User: The target is a STAS domain-containing protein from Streptomycetaceae: MTPDPYPPPELTLTVQAADARTLRLAIHGYLDYDTSSEFTPAVDEVLDAHAERHGPVLRHLHLDWTDLTAFDSSGLSALLALRRHTHPAGITLHLHHQPTYFSRLVEVTGVMGHLTQHAHGTGSPEAALP

The starting binder is an antibody Fv: VH: QVQLVQSGAEVKKPGASVKVSCKASGYTFTDSEIHWVRQAPGQGLEWMGYIYAGDGYTNYHQNFKDRVTMTRDTSISTAYMELSRLRSDDTAVYYCARGGAEWEIYSGFDPWGQGTTVTVSS VL: DIVMSQSPSSLSASVGDRVTITCKSSQSLLLPYVRKNYLAWYQQKPGKSPKLLIYWADKLESGVPDRFSGSGSGTDFTLTISSLQPEDFATYYCQQDYRRITFGQGTKLEIK

A model of the two together, with the target as the first chain:
Amino acid sequence: MTPDPYPPPELTLTVQAADARTLRLAIHGYLDYDTSSEFTPAVDEVLDAHAERHGPVLRHLHLDWTDLTAFDSSGLSALLALRRHTHPAGITLHLHHQPTYFSRLVEVTGVMGHLTQHAHGTGSPEAALP
Amino acid sequence: QVQLVQSGAEVKKPGASVKVSCKASGYTFTDSEIHWVRQAPGQGLEWMGYIYAGDGYTNYHQNFKDRVTMTRDTSISTAYMELSRLRSDDTAVYYCARGGAEWEIYSGFDPWGQGTTVTVSS
Amino acid sequence: DIVMSQSPSSLSASVGDRVTITCKSSQSLLLPYVRKNYLAWYQQKPGKSPKLLIYWADKLESGVPDRFSGSGSGTDFTLTISSLQPEDFATYYCQQDYRRITFGQGTKLEIK
């Protein structure tokens, strides 16, 4: 199989830190209309690799936005879709170093609290407590 | 600096068990995996499985899943591999190796232990 | 399991020769959004443990001479020794670390 004949994706990830409970990813490039469909698959490939090496015990996913160059409402929808994946798996999202245009969009839509809401594990033991 | 030191050679009868130790030094033991790889005489390298030293999570190759147990003791930075119901074709050098260490190294094992020869004979 | 096929199984070469060893995986070892190939190369001398030469397919491990290099992506990978030295006679293994670890069967490099 030859390399992909198309240009490389304009959305890439760097793994900055990992242990069994915590994973930190830097998001590079664009998270917008052109790339939004690739965001969840991109993060999921890293989450799958992490689970293969550490088991399904991840609790914290830190997203570093320092190198983000574009973000729009399609990108926000993709981030919300990621949250729909990660929260039931007991993974809490944390957002770091957001550029102003990111923060403004999140403020206008009011979703920061929802995105970063603390997640309980699968089959929530909170519901089982006396 | 970074070092894995294994226990000494073992001679066993078929049906017995062997437990090989692997003591780590020079790095944070709980941040990495310890992989176990064996090599029968004149043969290639055969991956057996790993343990994540931080929480004890294990992942065993299917060929060994029923007979291998990997453990660790974080107070002495030591991993263990126990192989039960030994057969003559389990005669091999058994290596431990550090994998999954640190952000820049997700590919490959470094360092390796010096190896532990296990001989299974009647 | 991901099958790792090395070629050749053995070869003879003289000091100073350029040597190439290939490794083919049954599945891609590339994480395209991270831009890493999870493939490593090892050198093993008789009676010794393996020594890591190359990780992420093309990254030289610290302390390894720069006559060693790795290349390739996806399923096809190459280890090159640009000018063979007497200490390079050994067996070489490729290894995937994408999923459950597998090694190639090895390539024995002998002096001619």
């Amino acid at each position: 199989m030859t390399p992909d004949p198309y240009p490389p994706p304009e959305l890439t990830l760097t793994v900055q830190a990992a242990d069994a409970r915590t994973l930190r990813l830097a998001i590079h490039g664009y998270l917008d209309y052109d790339t939004s469909s690739e965001f969840t698959p991109a993060v999921d490939e890293v989450l799958d690799a992490h689970a293969e090496r550490h088991g399904p015990v991840l609790r914290h996913l830190h997203l570093d936005w320092t190198d983000l160059t574009a973000f729009d409402s399609s990108g926000l929808s993709a981030l919300l879709a990621l949250r729909r994946h990660t929260h039931p798996a007991g993974i809490t999202l944390h957002l770091h170093h957001q550029p102003t245009y990111f923060s403004r969009l999140v403020e206008v839509t009011g979703v920061m609290g929802h995105l970063t809401q603390h997640a309980h594990g699968t089959g929530s033991p909170e519901a089982a407590l006396p | 600096q970074v070092q894995l030191v294994q226990s000494g050679a073992e001679v066993k009868k078929p049906g017995a068990s062997v437990k090989v130790s692997c003591k780590a030094s020079g790095y944070t033991f709980t941040d990495s995996e310890i992989h176990w790889v064996r090599q029968a005489p004149g043969q290639g390298l055969e991956w057996m499985g790993y343990i994540y030293a931080g929480d004890g999570y294990t992942n065993y190759h299917q060929n060994f899943k029923d007979r291998v147990t990997m453990t660790r003791d974080t107070s002495i930075s030591t991993a263990y591999m126990e192989l039960s119901r030994l057969r003559s074709d389990d005669t091999a050098v058994y290596y431990c190796a550090r994998g999954g260490a640190e952000w820049e190294i997700y590919s490959g094992f470094d360092p390796w232990g010096q190896g532990t020869t296990v001989t299974v004979s009647s | 399991d991901i099958v790792m096929s090395q070629s050749p199984s053995s070869l003879s070469a003289s000091v100073g020769d350029r040597v190439t060893i290939t490794c083919k995986s049954s599945q891609s070892l590339l994480l395209p959004y991270v831009r890493k190939n999870y493939l490593a190369w090892y050198q093993q001398k008789p009676g010794k443990s393996p020594k890591l030469l190359i990780y992420w397919a093309d990254k030289l491990e610290s302390g390894v001479p720069d006559r060693f290099s790795g290349s390739g992506s996806g399923t096809d990978f190459t280890l090159t020794i640009s000018s063979l030295q007497p200490e390079d006679f050994a067996t070489y293994y490729c290894q995937q670390d994408y999923r459950r670890i597998t090694f190639g069967q090895g390539t024995k490099l002998e002096i001619k």

Where do they meet?

Reply: The site spans the target's helix from Glu38 to His54, the strand from Leu11 to Asp19, and adjoining loops. VH Glu33 forms a salt bridge with Arg53, while VL Tyr33 lies against the helix and hydrogen-bonds to Leu13, backbone to backbone. Numbering is sequential along each chain, and residues without VH or VL belong to the target. All structures and outcomes here are computed, with no experiment behind them.

User: What does proline in place of VH Ile105 do?

Reply: This CDR-H3 isoleucine has no consistent contact with the target. The swap is predicted to be beneficial, and the mutant becomes the template, the design that further swaps build on. Proline rests against Val15, Gln16 and Ala17, while VL Tyr98 and VL Arg99 gain contact with Ala49. Its ring may hold the loop in a shape that fits the strand, although VH Glu102 now sits near the similarly charged Asp19.

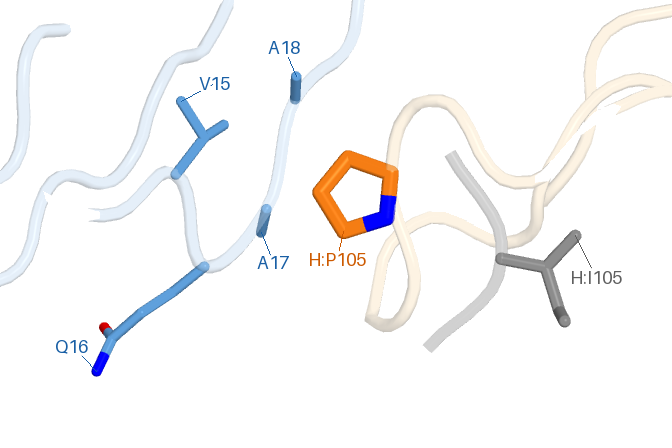
Proline (orange) in place of VH Ile105 (gray, overlaid on the new pose), with target Val15 to Ala18 in blue. Throughout, dashed lines are the polar contacts of just the one model drawn; the discussion ignores those that don't recur across predictions.

User: And arginine in place of VH Glu33, the CDR-H1 partner of Arg53?

Reply: That mutant ranks far lower than the template. It cannot be placed reliably on the target, plausibly because an attractive charge pair becomes a repulsive one.

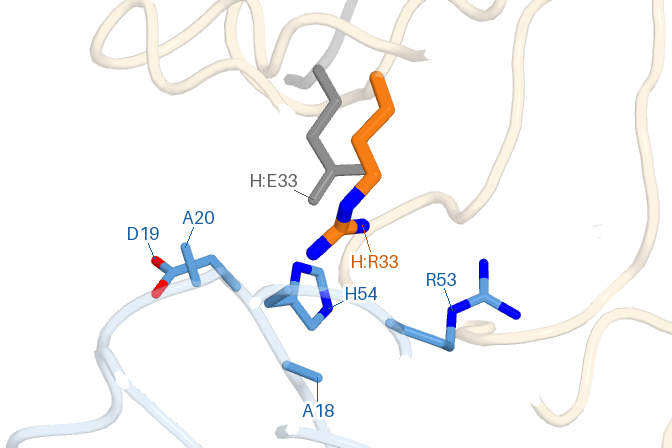
Arginine in place of VH Glu33, with target Asp19, Arg53 and His54.

User: How about aspartate in place of VH Tyr57?

Reply: In CDR-H2, this tyrosine covers Ala20 and Val57 and hydrogen-bonds to the His54 backbone. The swap is computed to be unfavorable. Aspartate makes a salt bridge with Arg21, and VH Tyr52 gains a hydrogen bond to Asp19, but these apparently cannot replace what the tyrosine supplies.

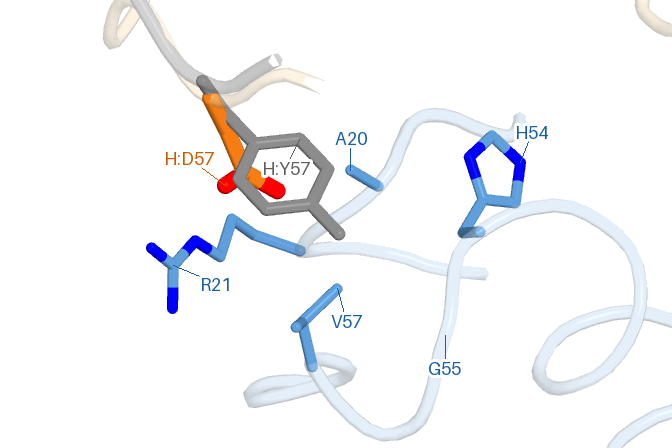
Aspartate in place of VH Tyr57, with target Ala20, Arg21, His54 and Val57.

User: What happens with serine in place of VL Arg99?

Reply: This CDR-L3 arginine forms salt bridges with Glu45 and Glu52 and leans on Ala49. Predicted affinity decreases sharply, and no dependable pose emerges. Short, uncharged serine presumably cannot engage the helix's acidic face.

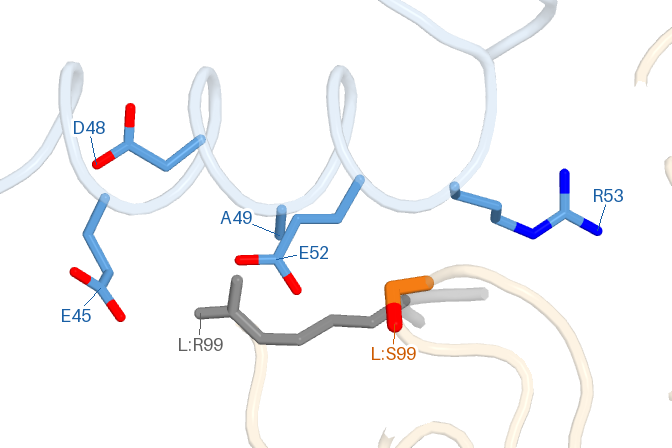
Serine in place of VL Arg99, overlaid on the template's pose, with target Glu45, Ala49 and Glu52.

User: Its neighbor only grazes Glu52 and Arg53. What about proline in place of VL Arg100?

Reply: The swap is predicted to be strongly deleterious, leaving the binder's placement uncertain. Such faint contacts do not explain this. Proline may distort the CDR-L3 backbone and displace the residues beside it.

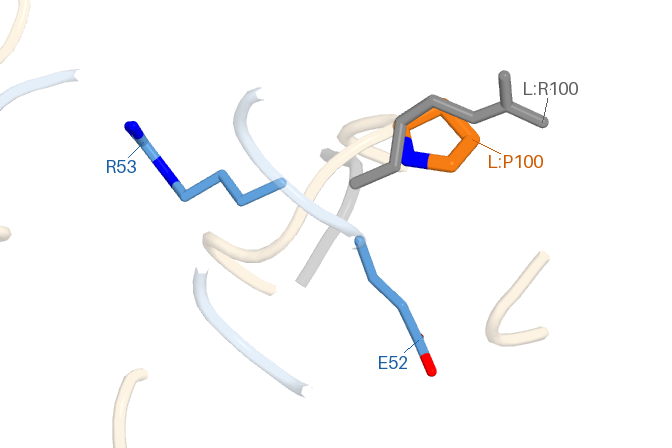
Proline in place of VL Arg100, overlaid on the template's pose, with target Glu52 and Arg53.

User: In the same loop, what about arginine in place of VL Tyr98, which rests on Ala49?

Reply: This mutant ranks higher and becomes the template. Arginine keeps the Ala49 contact and adds a salt bridge with Glu52, so its long stem and charged tip seem suited to this part of the helix. Among other shifts, VH Asn59 gains a hydrogen bond to the His54 backbone and VL Val34 meets Val15, while VL Arg99 leaves Ala49.

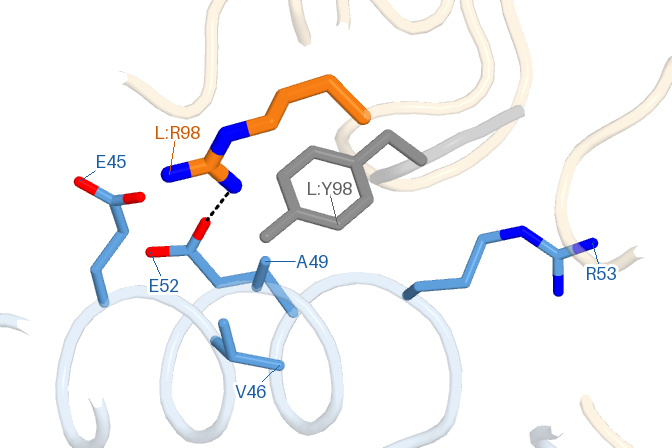
Arginine in place of VL Tyr98, with target Glu45, Ala49 and Glu52.

User: How does arginine in place of VH Glu102 fare?

Reply: This is the CDR-H3 glutamate near the negative charge of Asp19. The swap is predicted to be neutral, so the template stays. Arginine forms a salt bridge with Asp19 and a backbone hydrogen bond with Ala18, and VH Trp103 meets Ala17. The contacts do not explain the lack of gain, though the cost of ordering and desolvating arginine may offset them.

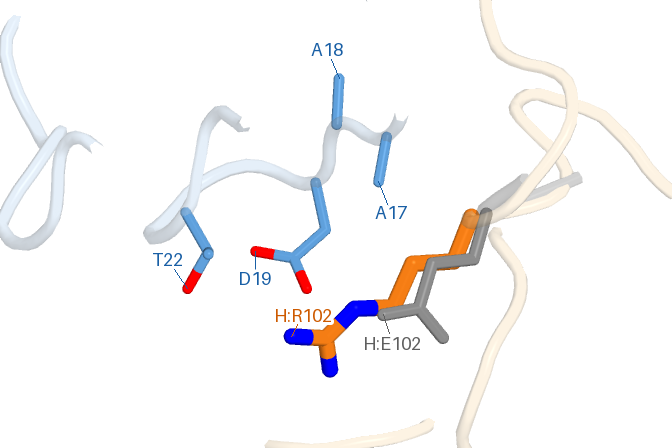
Arginine in place of VH Glu102, with target Ala17, Ala18 and Asp19.

User: What about glutamate in place of VL Tyr33?

Reply: This CDR-L1 tyrosine nestles against Leu13, Glu38, Ala42 and Glu45, and its backbone hydrogen-bonds to Leu13 and Glu45. The swap is computed to be highly unfavorable, with no trustworthy pose. It probably both removes the ring's packing and puts a negative charge between acidic side chains.

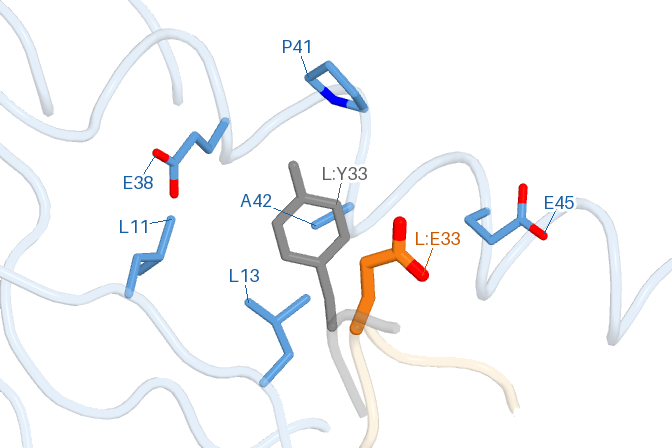
Glutamate in place of VL Tyr33, with target Leu13, Glu38, Ala42 and Glu45.

User: And leucine in place of VH Trp103, which just brushes Gln16?

Reply: The mutant ranks about level with the template and is not carried forward. Leucine touches Gln16 just as lightly, suggesting that the large ring contributes little at this CDR-H3 position.

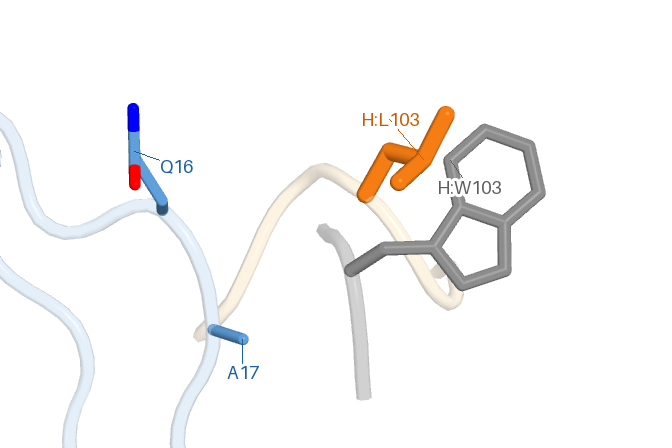
Leucine in place of VH Trp103, with target Gln16 and Ala17.

User: What does methionine in place of VH Tyr57 do?

Reply: The tyrosine still lies on Ala20 and Val57 and bonds to the His54 backbone. Predicted affinity decreases. Methionine preserves the packing but lacks the hydrogen bond. VH Asn59 also loses its bond to His54, and packing is lost between VL Leu31 and Val46 and between VL Asp97 and Arg53. Since aspartate falls short too, the position seems to need tyrosine's combination of ring and hydroxyl.

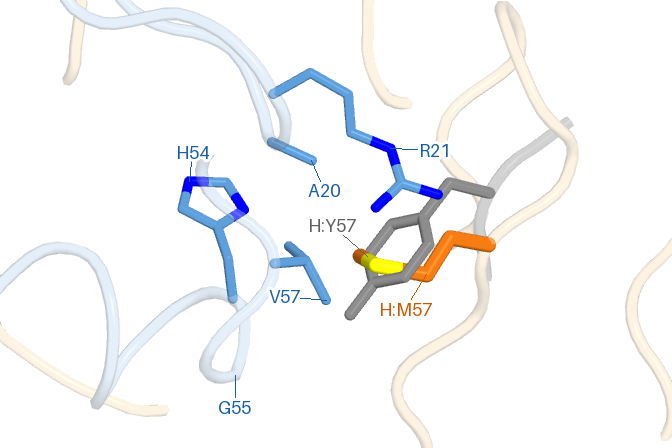
Methionine in place of VH Tyr57, with target Ala20, His54 and Val57.

User: How about glutamine in place of VL Asp97?

Reply: This CDR-L3 aspartate sits against Arg53 in a salt bridge. The mutant ranks much lower. Glutamine still hydrogen-bonds to Arg53, but VL Arg98 and VL Arg99 both lose their salt bridges with Glu52, and VL Arg98 leaves Ala49. The charge pair likely helps position the whole loop.

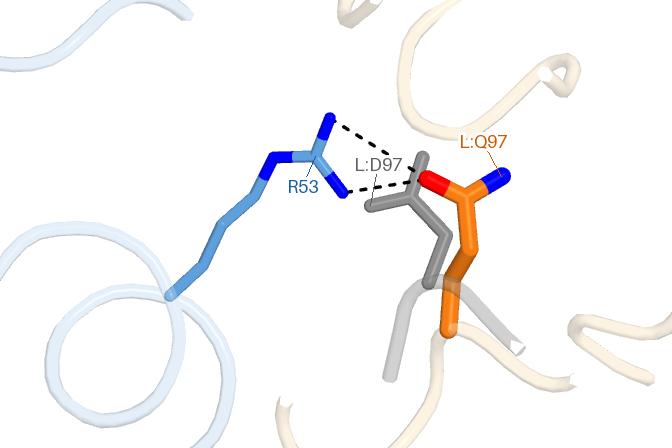
Glutamine in place of VL Asp97, with target Arg53.

User: What happens with lysine in place of VL Pro32?

Reply: This CDR-L1 proline scarcely reaches Glu45. Predicted affinity increases, and the mutant becomes the template. The lysine's backbone hydrogen-bonds to Glu45, while VL Leu31 gains contact with Ala49 and VL Tyr33 with Pro41. Proline has no backbone NH to donate, so the gain may owe more to the freed amide than to lysine's charge.

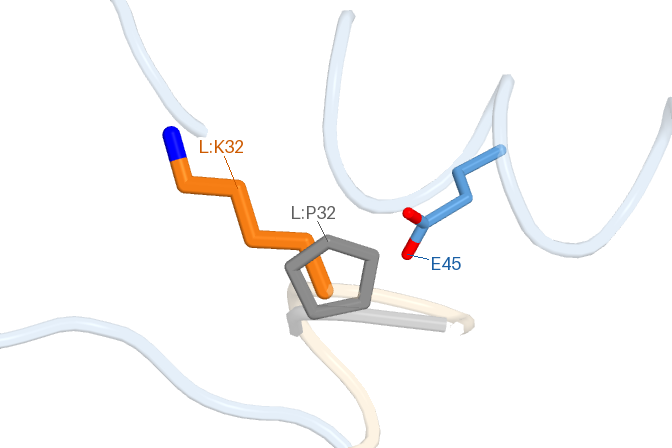
Lysine in place of VL Pro32, with target Glu45.

User: And serine in place of VH Tyr106?

Reply: From CDR-H3, this tyrosine presses on Ala18 and Arg53 and hydrogen-bonds to His54. The swap is predicted to be deleterious. Serine only skims Arg53, and VL Arg98 loses Ala49, although VH Tyr50 gains packing against His54. Serine is probably too small to span strand and helix.

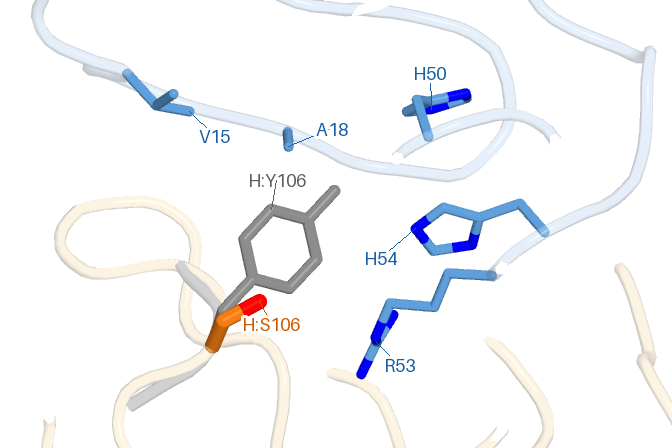
Serine in place of VH Tyr106, with target Ala18, Arg53 and His54.

User: What about glutamate in place of VL Asp97, which pairs with Arg53?

Reply: Predicted affinity is essentially unchanged, and the template keeps aspartate. Glutamate retains the salt bridge, and its backbone hydrogen-bonds to Arg53. VH Ala101 gains a backbone bond with Ala18, while VH Asn59 loses its bond to the Arg53 backbone. Set beside glutamine, this suggests that charge matters more here than length.

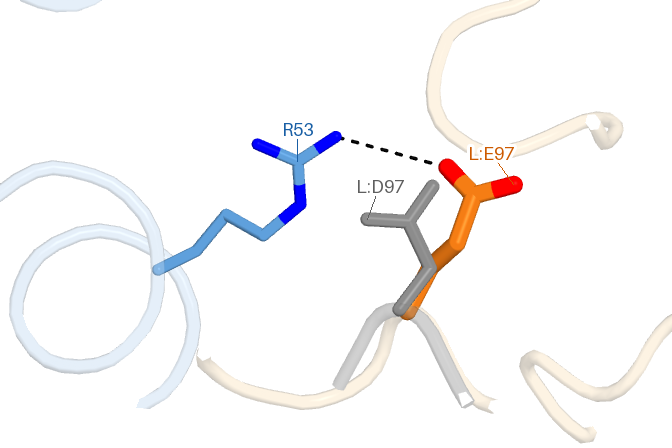
Glutamate in place of VL Asp97, with target Arg53.

User: Which design ranks highest overall?

Reply: It carries proline in place of VH Ile105, arginine in place of VL Tyr98 and lysine in place of VL Pro32. It ranks far higher than the start, and its interface is predicted with confidence.

Its sequence is: VH: QVQLVQSGAEVKKPGASVKVSCKASGYTFTDSEIHWVRQAPGQGLEWMGYIYAGDGYTNYHQNFKDRVTMTRDTSISTAYMELSRLRSDDTAVYYCARGGAEWEPYSGFDPWGQGTTVTVSS VL: DIVMSQSPSSLSASVGDRVTITCKSSQSLLLKYVRKNYLAWYQQKPGKSPKLLIYWADKLESGVPDRFSGSGSGTDFTLTISSLQPEDFATYYCQQDRRRITFGQGTKLEIK

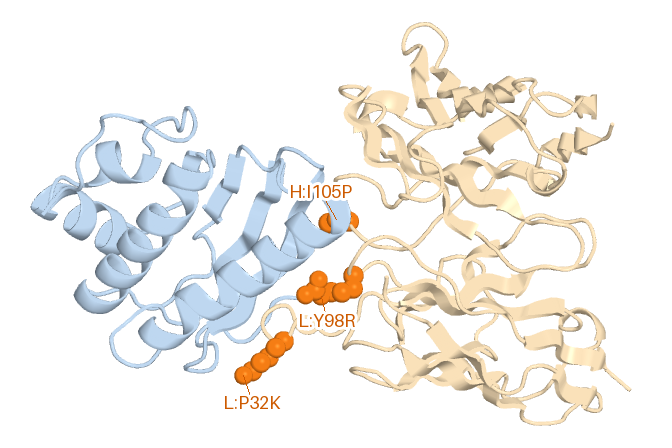
The whole complex, with the target pale blue, the binder pale orange and the side chains that differ from the start as orange spheres.

User: So what does this target want from a binder?

Reply: The predictions favor matching the helix's charges. Arg53 calls for acidic partners at VH position 33 and VL position 97, where either aspartate or glutamate serves. The patch around Ala49 and Glu52 suits arginines at VL positions 98 and 99.

They also favor tyrosines that both pack and hydrogen-bond: VL Tyr33 near Glu38 and Ala42, and VH Tyr57 and VH Tyr106 around His54. Backbone character appears to matter too, with proline preferred at VH position 105 against the strand, and a residue with a free amide, here lysine, at VL position 32 beside Glu45.

VH positions 102 and 103 tolerate the swaps tried, without gain. The predictions argue against neutralizing or reversing the charges that pair with the helix, trading those tyrosines for small, acidic or flexible side chains, and putting proline at VL position 100.